The target is a DUF432 domain-containing protein from unclassified Theionarchaea: MFGTYEVGKSVTVAHYTLHMYQDSGVFTYERTDGSNIVSSTVISSASSFCIHPLEPVTQPKEISHHLLIQLTDPLYMAPKSQVTCYVTFPIELGIYISSKDEKEQIDSFTLTRPKYTLYGTPEHGEVCKLWNSPLHHSIPEVDPAYEGIMMVEITNGSGNWTKITKMVFDAYGMKIFFGDFACMNATLEIINNGTARTAFLEKPLMESMKKAVEYFTLRKILMVEKGGYLMEWGI

The starting nanobody, numbered sequentially like the target, was: QVQLQESGGGLVQAGGSLRLSCVASGRTFSDYADVWFRQAPGKERKFVAAIGDDDTFLAESVKGRFTISRDNAKNTVHLQMNSLKPEDTAVYYCHSHNPKSKESYWGKGTQVTVSS

All structures and binding effects here, however plausible, were computed rather than measured.

The first mutant carried L58D in CDR2, where the leucine had no steady contact with the target. With this change, predicted affinity held about steady. D58 formed a salt bridge and a backbone hydrogen bond with target R113, perhaps only repaying the cost of stripping water from the charges. The starting design remained the parent sequence.

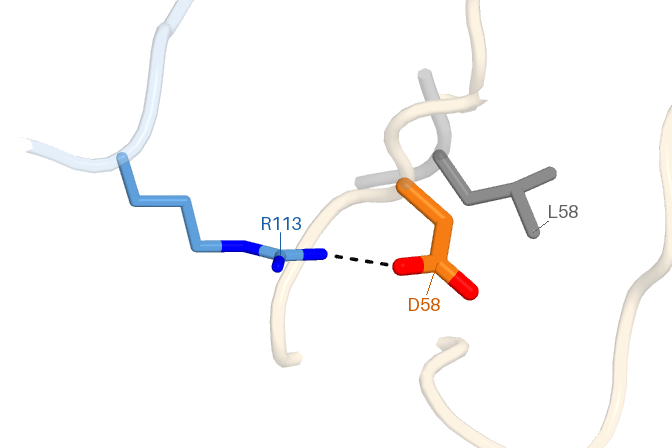
L58D beside target R113, with the old side chain gray, the new one orange and target residues blue. Here and below, any dashes link polar atoms that lie close in one sampled model; the description keeps to bonds found in a majority of the models.

F57I replaced a CDR2 phenylalanine that lay against target P60, R113, P114 and Y116. This mutant was predicted to bind less readily and was dropped. It had no reliable pose, so a poor fit of the branched side chain was only a guess.

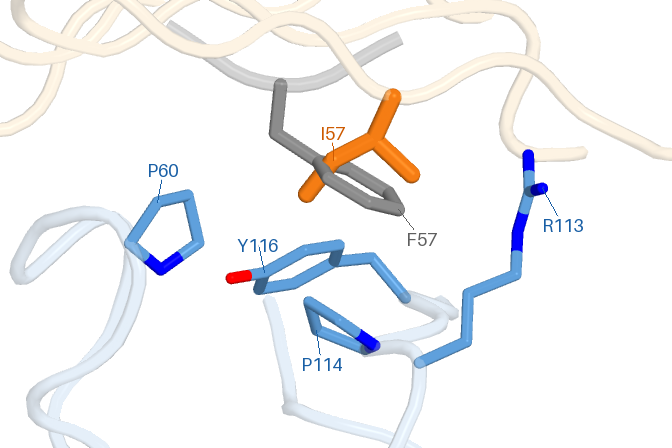
F57I with target P60, R113, P114 and Y116.

G52R put arginine at a CDR2 glycine that grazed target K61, E62 and I63. As I read the prediction, it was a non-event for binding. R52 rested on target E62, pairing with its charge and hydrogen-bonding to its backbone, while binder D53 gained a salt bridge to target K61. These contacts did not explain the flat result, and the parent sequence stayed.

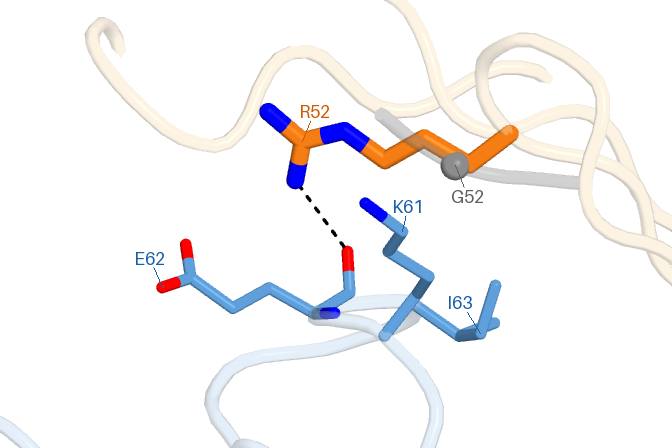
G52R with target K61, E62 and I63.

H95D changed a CDR3 histidine that touched target V127. Computationally, the mutant bound unfavorably compared with the parent sequence and was set aside. No dependable pose emerged, but a carboxylate would plausibly be costly to bury against valine.

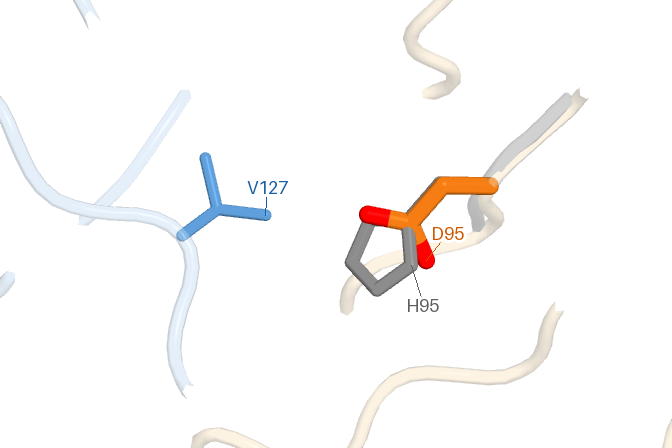
H95D near target V127, with the mutant laid onto the parent's pose.

F57W and L58D came together in CDR2, enlarging the ring that met target P60, R113, P114 and Y116 and replacing the idle leucine. The takeaway was that predicted binding improved, and this became the parent sequence. In a shifted pose, W57 kept those partners except Y116, and D58 again bonded to target R113, which lost its salt bridge to binder E60. Binder Y32 and A33 reached target K61, and binder V35 met target I63. Since L58D alone had been neutral, the gain probably needed the tryptophan, by itself or in combination.

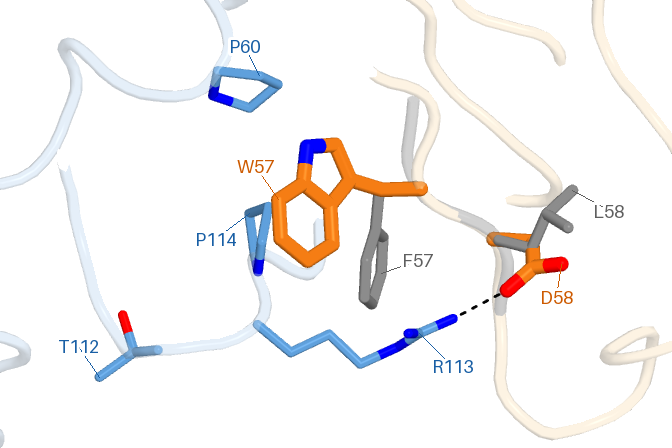
F57W and L58D with target P60, T112, R113 and P114, the old binder laid onto the new pose.

D58Y and P99Y replaced the aspartate paired with target R113 and a CDR3 proline that touched target E62 and hydrogen-bonded through its backbone to target Y172. Following these changes, the binder was expected to bind far less tightly, and neither was kept. It could not be placed with confidence. Losing the charge pair, loosening the loop or adding bulk could each have contributed.

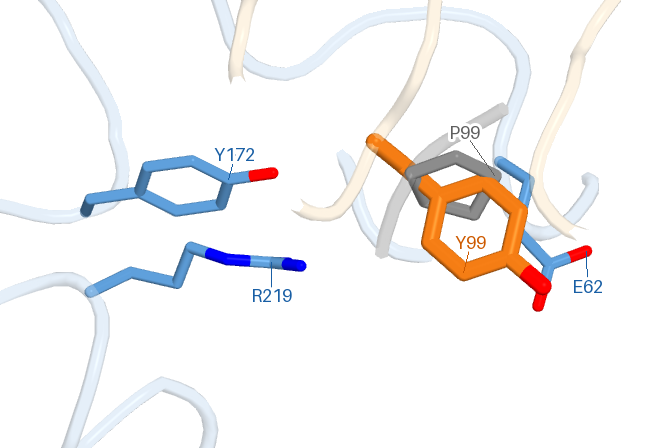
P99Y with target E62, Y172 and R219.

H97V and P99G changed that same proline along with a CDR3 histidine resting on target I63. Through this pair, predicted affinity fell sharply, so the parent sequence stood. There was no trustworthy pose. Glycine may have made the loop too flexible, but its effect could not be separated from the valine's.

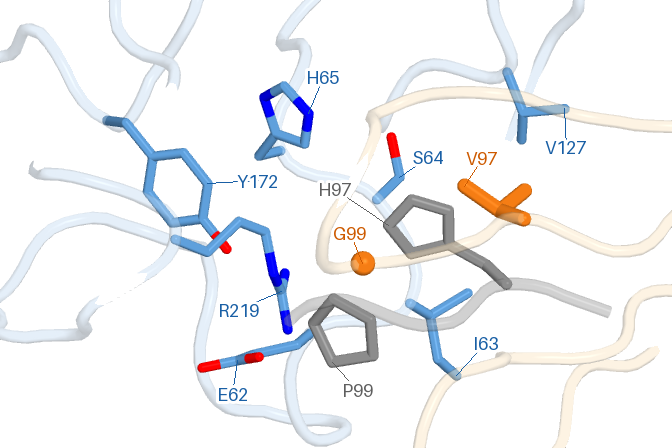
H97V and P99G with target residues including E62, I63 and Y172.

A33Q and H97L altered a CDR1 alanine touching target K61 and I63 and the histidine that also met I63. The mutant bound far less readily in the prediction and was discarded. Its pose was uncertain, though glutamine may have crowded a tight space, and leucine lacked the histidine's polar ring.

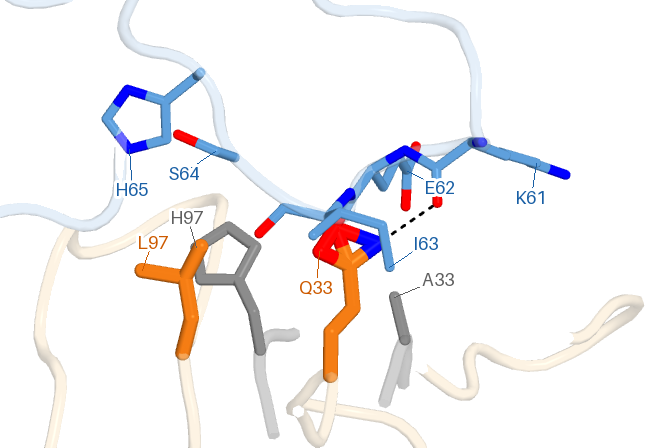
A33Q and H97L along target K61 to H65.

W57S removed the CDR2 ring that lay on target P60, R113 and P114. I read the result as a gain for predicted binding, and it was carried forward. S57 touched target P114 and hydrogen-bonded to its backbone, while binder D55 settled against target P60. A ring was evidently dispensable here, perhaps because serine offered a polar bond that the isoleucine side chain could not.

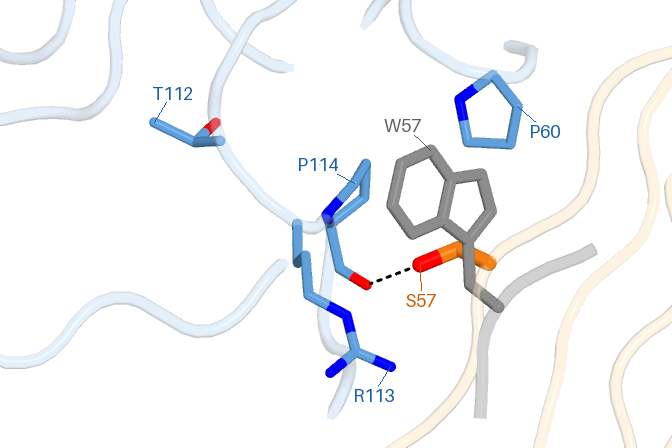
W57S with target P60, T112, R113 and P114.

D53T and D58L removed two CDR2 carboxylates, salt-bridged to target K61 and R113 respectively. Computationally, this mutant compared very unfavorably with the parent sequence and was rejected. T53 only brushed K61, and L58 kept just the backbone bond to R113. A new salt bridge from binder K102 to target D170 did not compensate. The basic target loops probably favored acidic partners, although neither loss was isolated in this background.

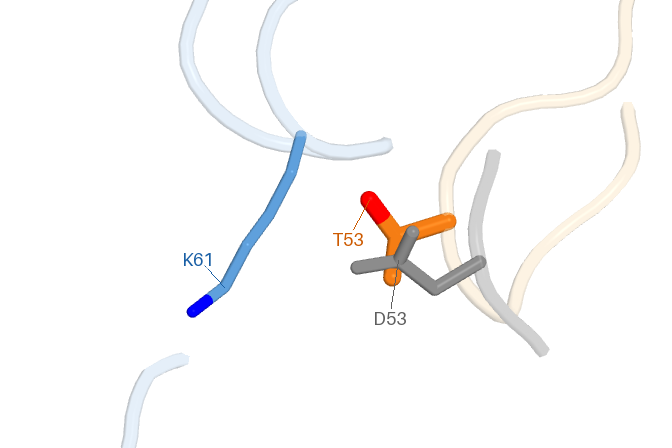
D53T beside target K61.

S57N and H97S changed the serine bonded to target P114 and the histidine lying on target I63. The upshot was that modelled binding deteriorated, leaving the parent sequence in place. N57 still touched P114 but lost the hydrogen bond, while S97 traded packing on I63 for a bond to its backbone. Either loss could have been responsible.

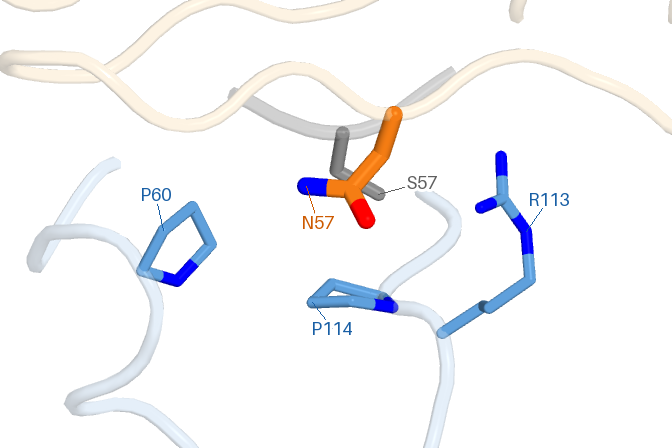
S57N with target P60, R113 and P114.

H95I and H97G replaced the CDR3 histidines that contacted target V127 and I63 respectively. After these changes, the binder was expected to hold the target much less tightly, and both were dropped. No convincing pose was found. Isoleucine should suit a valine neighbor chemically, so its shape or the gap left by glycine may have mattered more.

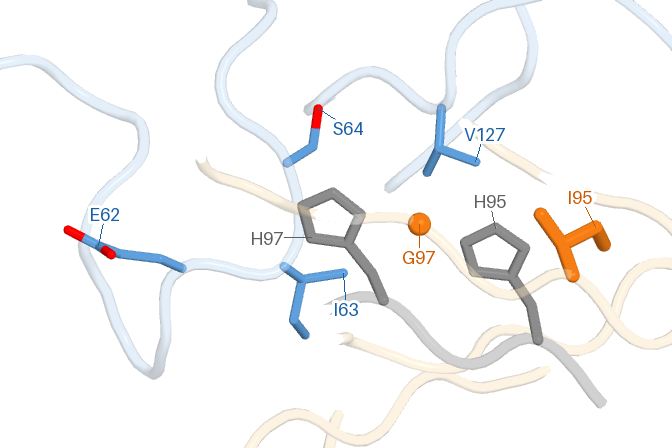
H95I and H97G with target E62, I63, S64 and V127.

A33S added a hydroxyl to the CDR1 alanine beside target K61 and I63. Through this change, predicted affinity rose, and serine entered the parent sequence. S33 kept both contacts, and framework R45 of the binder gained one with target L118. A subtle adjustment of fit was possible, but the contacts offered no clear explanation.

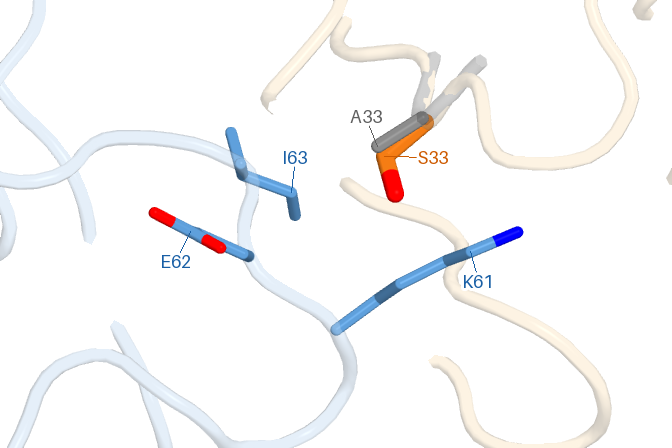
A33S with target K61, E62 and I63.

G52K and P99Y replaced the CDR2 glycine, then skimming target P60 and K61, and the CDR3 proline against target E62. So modified, the binder was predicted to engage the target far less readily, and the parent sequence stayed. The pose was unresolved. Every mutant lacking P99 had fared badly, suggesting that its rigidity mattered, though it was never changed alone.

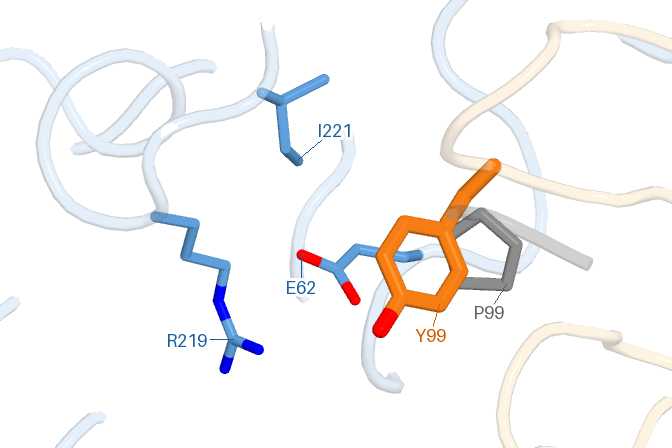
P99Y with target E62, R219 and I221.

G52K and D55G paired that lysine with removal of a CDR2 aspartate only lightly touching target Q59 and P60. The way I saw it, this was a gain for computed binding, and both changes were kept. The pose shifted, with K52 lying along target K61, E62 and I63 and G55 making little contact. Binder S33 gained a hydrogen bond to the I63 backbone, binder A50 replaced V35 against I63, and binder F37 replaced R45 against target L118. Lysine's long chain may have supplied packing while glycine let the loop adjust. The result also pointed to P99Y as the likelier liability in the preceding mutant.

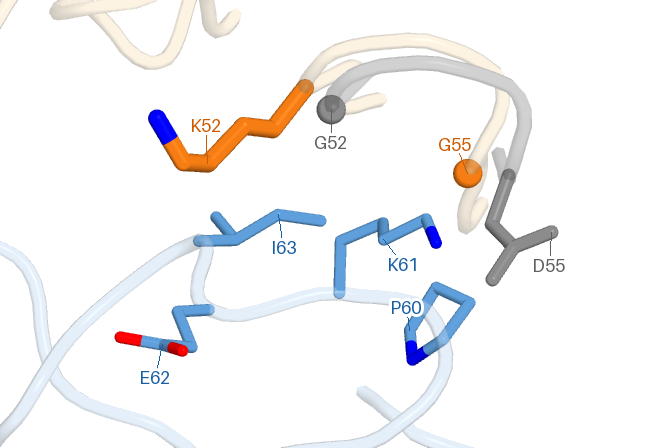
G52K and D55G with target P60 to I63, the old binder laid onto the new pose.

S33R lengthened the CDR1 residue that touched target I63 and bonded to its backbone. Computationally, the mutant bound far less favorably than the parent sequence and was not retained. R33 preserved those contacts and reached target V127, but binder K52 came away from target K61 and E62, and binder A59 lost a backbone bond to target R113. The bulky cation probably displaced its neighbors.

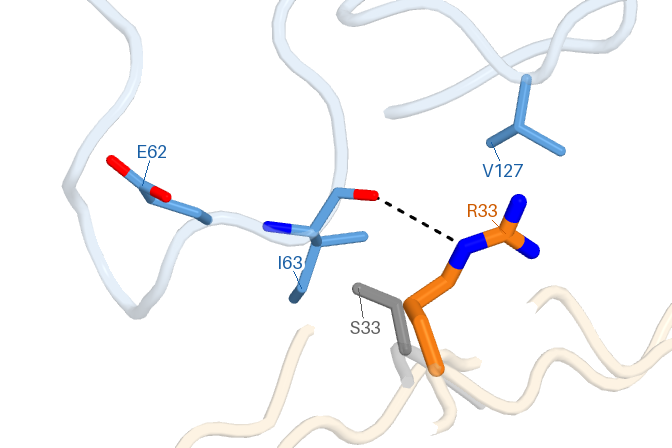
S33R with target E62, I63 and V127.

The best design carried A33S, G52K, D55G, F57S and L58D, had a confidently modelled interface, and was predicted to bind far better than the start: QVQLQESGGGLVQAGGSLRLSCVASGRTFSDYSDVWFRQAPGKERKFVAAIKDDGTSDAESVKGRFTISRDNAKNTVHLQMNSLKPEDTAVYYCHSHNPKSKESYWGKGTQVTVSS

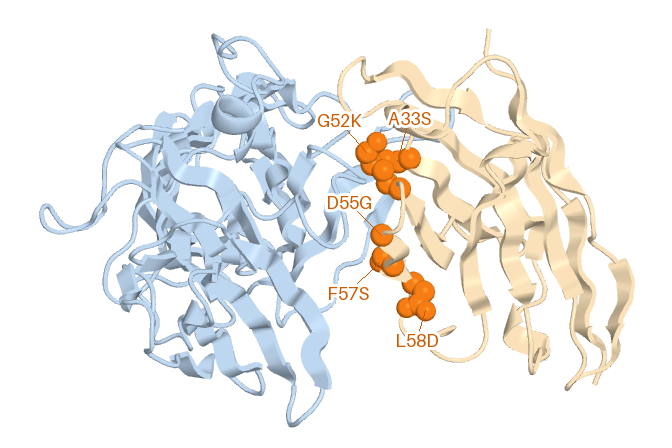
The final complex, with the target pale blue, the binder pale orange and side chains differing from the start as orange spheres.

Overall, the predictions favored a binder fitted closely to two target loops. Around target K61 to I63, they preferred a small serine at binder position 33, and lysine at 52 together with glycine at 55. At target R113 and P114, they preferred serine at binder position 57, bonding to the backbone. Acidic partners for target K61 and R113, finally binder D54, D58 and E60, appeared worth keeping, although adding salt bridges did not by itself help.

They also favored retaining binder H95, H97 and P99, which ended against target V127, I63 and H65, though the evidence for H97 and P99 came only from paired changes. The binder's untested framework aromatics F37, F47 and W106 covered target Y116, L118, P122 and V127, and binder K102 paired with target D170. The predictions argued against long side chains at binder position 33, isoleucine at 57, aspartate at 95, and removing the acids at 53 and 58 together.